The target was a DUF5643 domain-containing protein from unclassified Paraclostridium.

Target sequence: MNGEWVFEFKTDRKDLELDTKSLKLNQSFELGKDETITLKEYRTNALGPNIIYDRNIHNKDLVSYDIKLLGKDNLGNDVEFYLINANENKGKLTLSNLEENLDKNATELKLVPYAAKQPNTSGKMSDDFKKIGDAFTINLNELK

Starting minibinder: SEPQLLRLRDRDGRVLADIDIYADIDPVEFSFTVGDISFDVTVRGNTARFRAVSPDPELAEEIAREISELVFHELYYQ

Nothing here was measured: every structure and every effect on binding came from a computational prediction.

## Step 1: Positions 4 and 64

Mutations Q4N and A64V were predicted to impair binding severely. In the parent, first-strand Gln4 grazed target residues Asn85 to Asn87, and Ala64, in the helix, lay against target Phe9. Valine may have crowded that ring, but the mutant had no reliable pose to explain the result. The parent stayed.

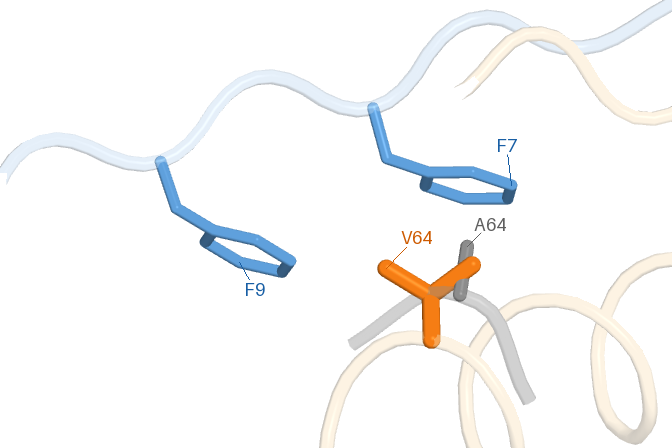
A64V beside target Phe7 and Phe9, with the old side chain gray, the new one orange and target residues blue. Only one of the repeated predictions is pictured each time, with dashes for its possible hydrogen bonds; the text goes by what most predictions agree on, which may be fewer bonds.

## Step 2: Positions 20 and 76

With D20Y and Y76L, the modelled interaction got stronger. Second-strand Asp20 had no steady partner, and tyrosine only brushed target Val63. In the helix, Tyr76 had rested against target Thr11 and Arg13, whereas leucine just grazed Thr11. Binder Arg7 gained a hydrogen bond to the target's Tyr65 backbone, but these modest changes hardly explained the gain. Both mutations were carried forward.

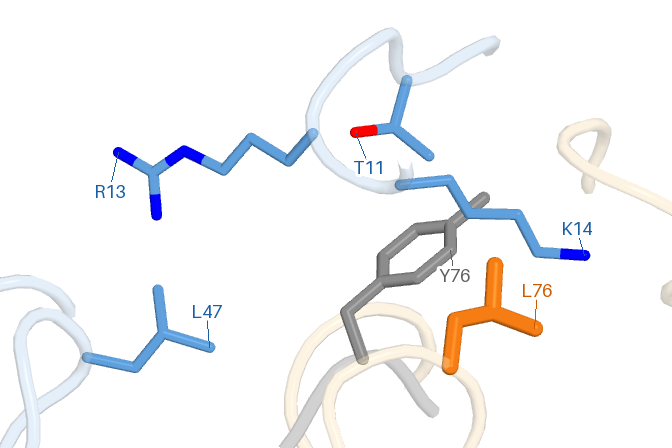
Y76L with target Thr11, Arg13, Lys14 and Leu47.

## Step 3: Positions 5 and 60

L5F with A60M was predicted to be deleterious. Phenylalanine kept Leu5's backbone hydrogen bond to target Ala86 and added contact with target Leu83. In the helix, methionine met target Trp5, where alanine had met Phe7. The pose shifted, perhaps to accommodate the extra bulk, and the pair was dropped.

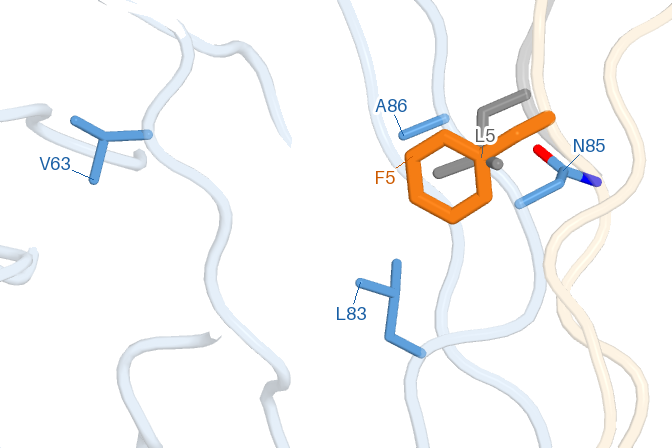
L5F with target Val63, Leu83, Asn85 and Ala86.

## Step 4: Positions 73 and 77

The helix mutations H73R and Y77L were predicted to be neutral. Arginine preserved histidine's hydrogen bond to the target's Leu47 backbone and also reached Leu98. Leucine kept Tyr77's contacts with target Arg13 and Leu47 but, lacking a hydroxyl, lost the bond to Thr11. Gain and loss may have cancelled, and the parent stood.

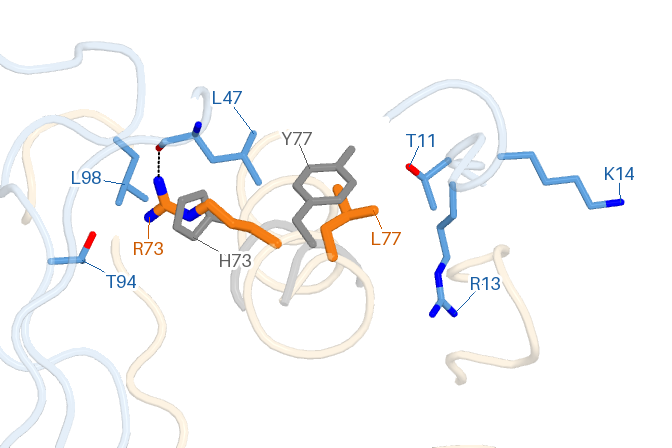
Y77L and H73R with target Thr11, Arg13, Leu47 and Leu98.

## Step 5: Positions 49 and 70

The modelled interaction got much weaker with R49Y and L70M. On the binder's fifth strand, arginine had touched target Val6, while tyrosine leaned on Glu8. Methionine in the helix met target Ile84, just as Leu70 had. The contacts offered little explanation, and neither mutation was kept.

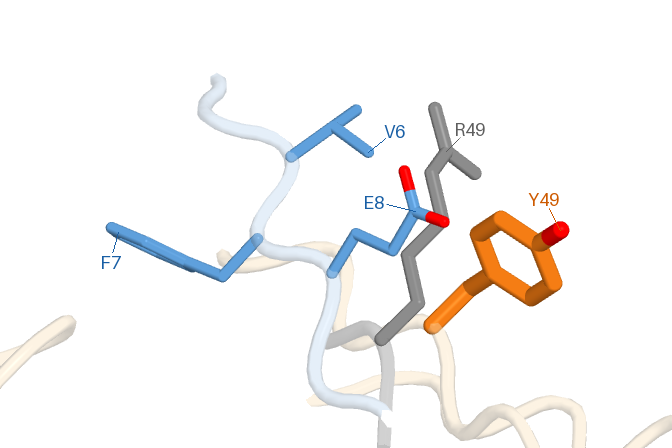
R49Y with target Val6, Phe7 and Glu8.

## Step 6: Positions 52 and 70

A52V and L70A were predicted to impair binding sharply. Valine retained the fifth strand's backbone bond to target Trp5 and touched target Phe7, which lost contact with binder Ala60. Alanine at 70 no longer reached target Ile84. Crowding at one site or lost hydrophobic contact at the other could have been responsible. Both were discarded.

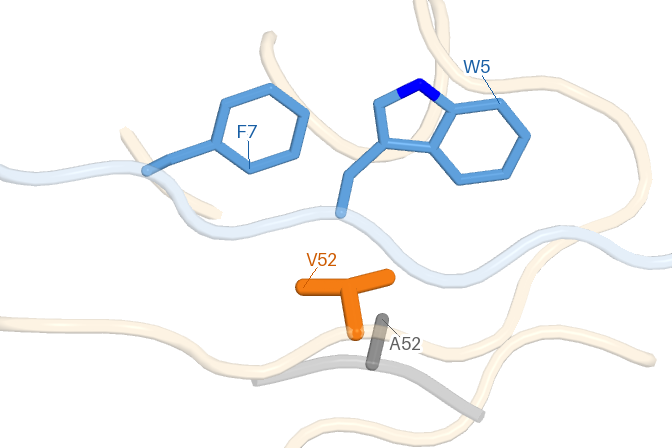
A52V with target Trp5 and Phe7.

## Step 7: Positions 46 and 73

For N46D with H73L, the prediction was weaker binding. In the loop, aspartate kept Asn46's backbone pairing with target Thr11 and touched Lys14, but lost a further hydrogen bond to the Thr11 backbone. Leucine touched target Leu47 without histidine's hydrogen bond. Each mutation removed a side-chain donor, a plausible cost, and the parent remained.

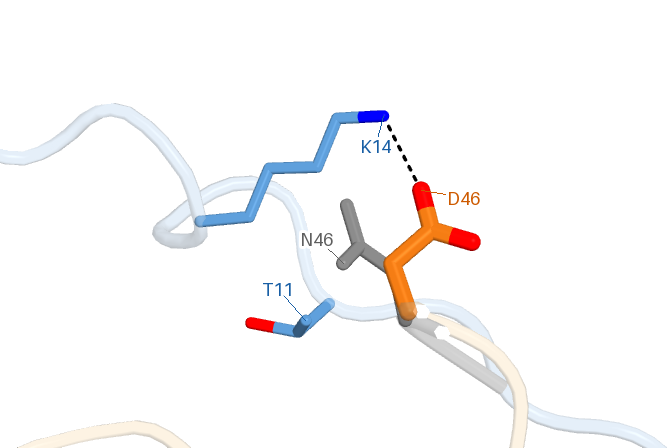
N46D with target Thr11 and Lys14.

## Step 8: Positions 73 and 74

Together, H73R and E74A were predicted to be beneficial. Histidine had bonded to the target's Leu47 backbone. Arginine also bonded to Thr94 and the backbones of Leu95 and Asn97, and lay along Leu47 and Leu98. Alanine gave up Glu74's hydrogen bond to target Asn85 and salt bridge to Lys92, but kept Ile84 contact and made a backbone bond to Lys92.

Arginine's long arm and multiple donors suit a cluster of backbone carbonyls. It had not formed this network in step 4, so shrinking residue 74 or retaining Tyr77 may have helped. This design became the parent.

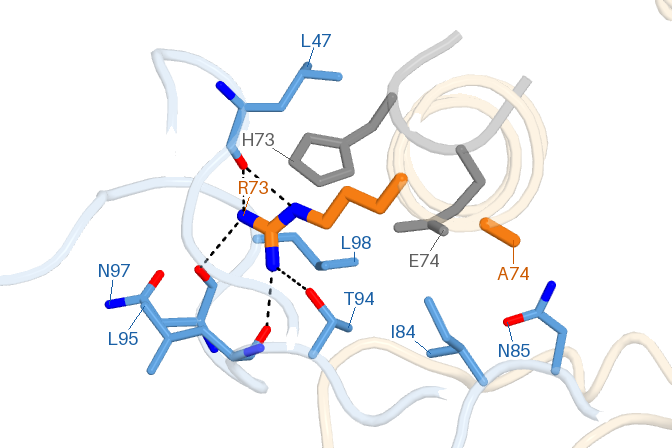
H73R and E74A with target Leu47, Ile84, Asn85, Thr94, Leu95, Asn97 and Leu98.

## Step 9: Positions 65 and 73

R65L and R73H were predicted to be strongly deleterious. Leucine, like Arg65, sat against target Phe9. Histidine still touched target Leu47 and Leu98, but Arg73's hydrogen bonds vanished, the likelier cause of the decline. The parent was retained.

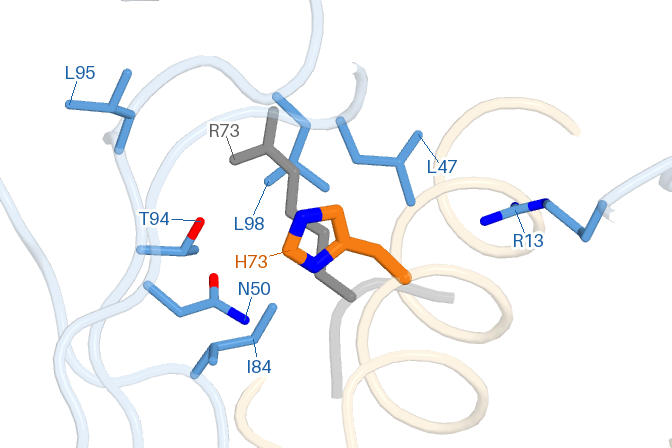
R73H with target Leu47, Asn50, Thr94, Leu95 and Leu98.

## Step 10: Positions 2 and 9

E2P and R9E made the modelled interaction far weaker. Proline, near the N-terminus, removed a like-charge encounter with target Glu88. On the first strand, glutamate kept Arg9's contact with target Tyr82 but lost its salt bridge to Asp66 and bond to the Leu83 backbone. Reversing the charge near an aspartate probably outweighed any relief. Neither mutation survived.

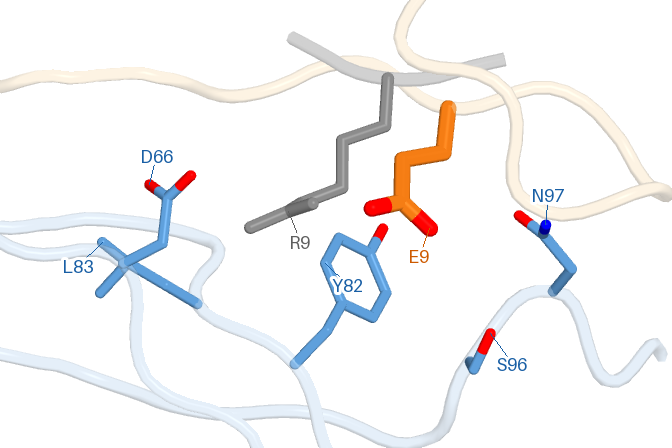
R9E with target Asp66, Tyr82 and Leu83.

## Step 11: Positions 61 and 76

A large loss of binding was predicted for E61R with L76Y. Arginine lay against target Phe7, as Glu61 had. Leu76 had skimmed target Thr11 and Arg13, while tyrosine grazed Leu16, and binder Tyr77 lost its bond to the target's Asn45 backbone. These shifts left the cause unclear, and the parent stayed.

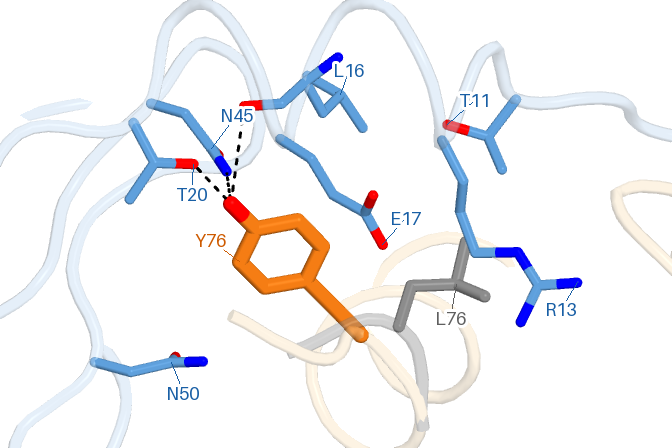
L76Y with target Thr11, Arg13, Leu16 and Asn45.

## Step 12: Positions 51 and 54

The fifth-strand mutations R51Y and S54K were predicted to impair binding. Tyrosine replaced Arg51's salt bridge to target Glu4 with a hydrogen bond, while lysine simply kept Ser54's backbone pairing with target Gly3. The lost charge attraction was a plausible cause. The pair was set aside.

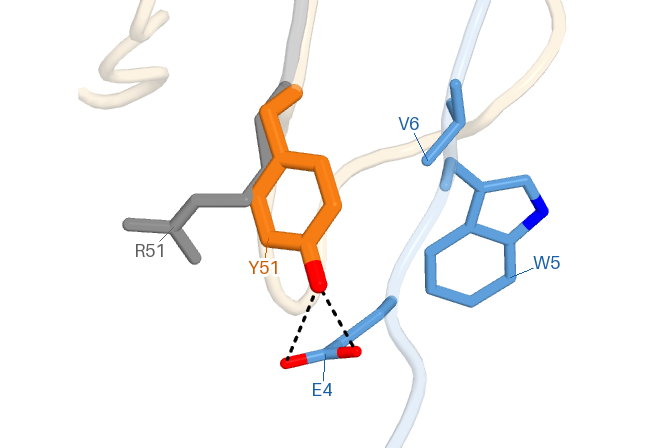
R51Y with target Glu4, Trp5 and Val6.

## Step 13: Positions 60 and 73

With A60S and R73L, the modelled interaction weakened greatly. Serine touched target Trp5 instead of Phe7. Leucine, with no side-chain donor, abandoned Arg73's network around target Leu47 and Leu95 and met only Glu99. This echoed step 9, though serine may have contributed. The parent was unchanged.

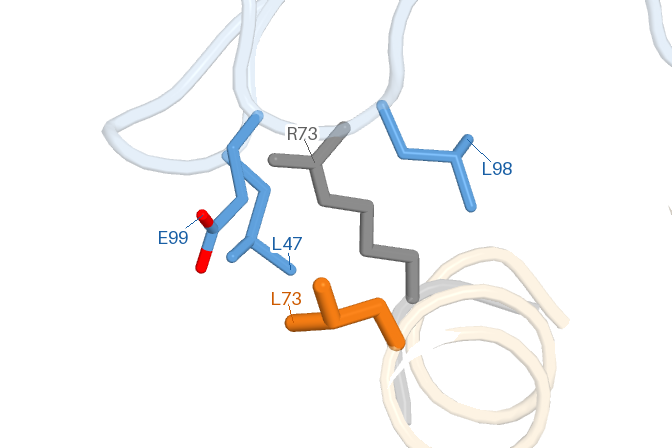
R73L with target Leu47, Leu98 and Glu99, the old binder laid onto the new pose.

## Step 14: Positions 5 and 72

L5I and F72Q were predicted to be highly deleterious. Isoleucine lost Leu5's backbone bond to target Ala86. Phe72, in the helix, had spanned target Phe9, Lys10, Thr11 and Leu47; glutamine kept only Thr11 and bonded to Arg13. That polar contact was probably a poor substitute for a broad hydrophobic ring. Both mutations were dropped.

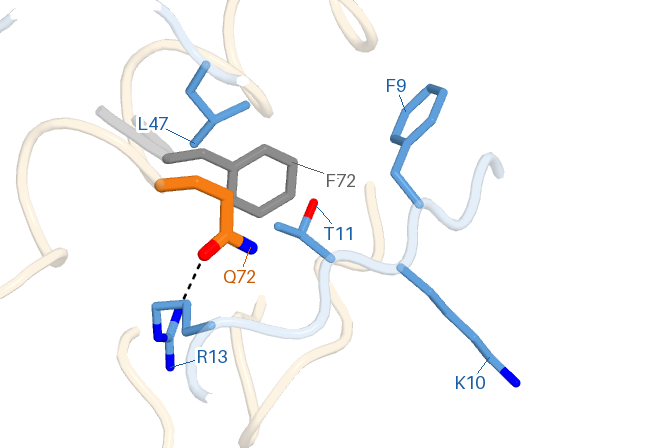
F72Q with target Phe9, Lys10, Thr11, Arg13 and Leu47.

## Step 15: Positions 4 and 5

Predicted binding fell steeply with Q4N and L5S. Gln4 had bonded to target Asn85, whereas the shorter asparagine bonded to Asn87. Serine preserved the backbone bond to target Ala86. Losing leucine may have loosened the first strand, although Q4N had also featured in the decline at step 1. The parent stood.

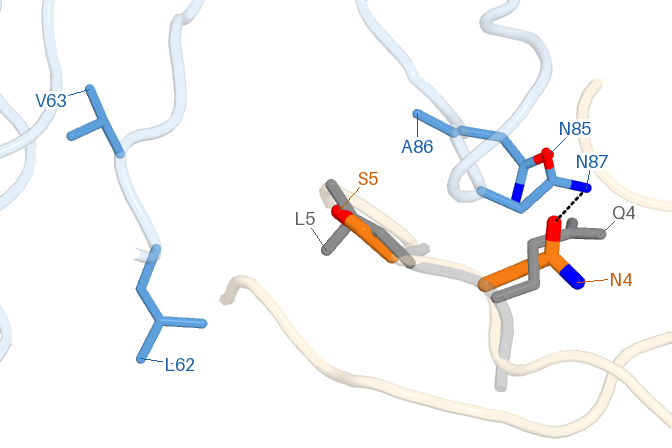
Q4N and L5S with target Asn85, Ala86 and Asn87.

## Step 16: Positions 2 and 52

E2R with A52F was predicted to impair binding heavily. Arginine turned the repulsion from target Glu88 into a salt bridge. Phenylalanine, however, touched target Trp5 without Ala52's backbone bond, and binder Ala60 lost target Phe7, as it had with A52V. Position 52 seemed to have little spare room. Neither mutation was kept.

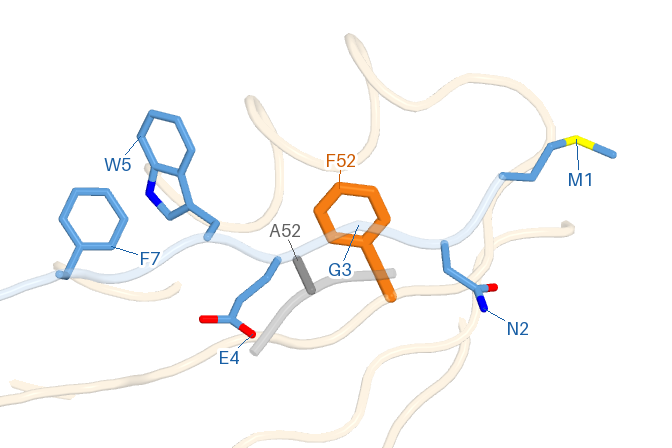
A52F with target Trp5 and Phe7.

## Step 17: Positions 49 and 65

R49M and R65E left the modelled interaction about as strong as before. Methionine kept Arg49's contact with target Val6 but lost the salt bridge to Glu8, while glutamate still lay against target Phe9. Neither positive charge appeared essential, and the parent stayed.

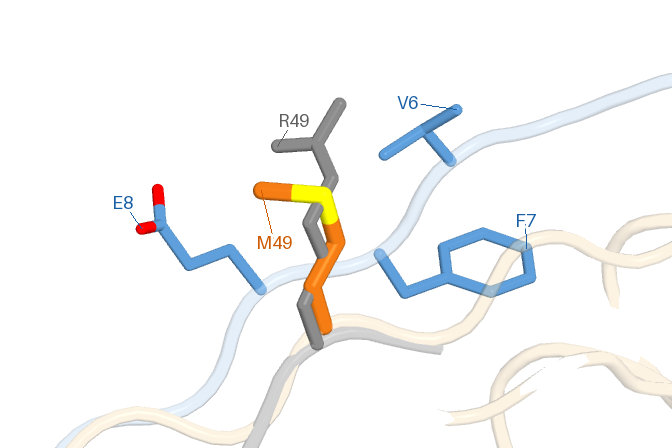
R49M with target Val6, Phe7 and Glu8.

## What the predictions favored

The best design came from step 8 and carried D20Y, H73R, E74A and Y76L. It had a confidently modelled interface and was predicted to bind far better than the start.

Final sequence: SEPQLLRLRDRDGRVLADIYIYADIDPVEFSFTVGDISFDVTVRGNTARFRAVSPDPELAEEIAREISELVFRALLYQ

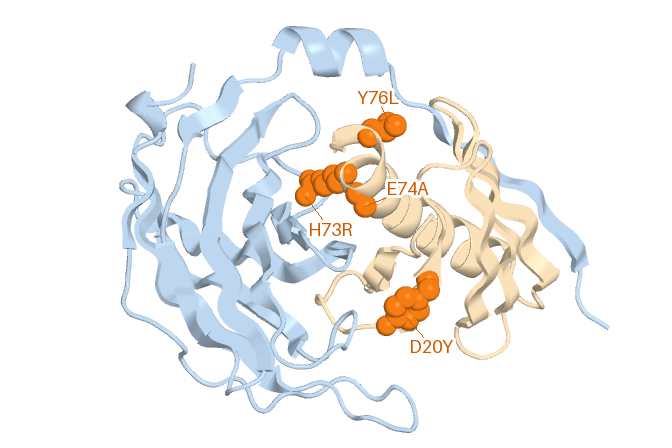
The final complex, with the target pale blue, the binder pale orange and side chains differing from the start as orange spheres.

Because mutations came in pairs, individual preferences remained inferences. The predictions favored backbone pairing on both sides: binder residues 46 to 54 along target Gly3 to Thr11, and binder Leu5 and Arg7 against target Ala86 and Ile84. They also favored arginines at binder positions 9 and 51, facing target Asp66 and Glu4, and a hydrogen-bond donor at 46.

Near the target's Trp5, Phe7 and Phe9, the preferred designs kept binder positions 52, 60 and 64 small. Further along the helix, they had Leu70 against target Ile84, an aromatic Phe72, and Tyr77 near target Asn45. Most distinctively, they placed Arg73, beside a small Ala74, among the target's Leu47, Leu95 and Asn97 backbones.

The predictions argued against added bulk near the target's aromatic rings, an acid facing its Asp66, and a shorter or nonpolar side chain in place of binder Arg73.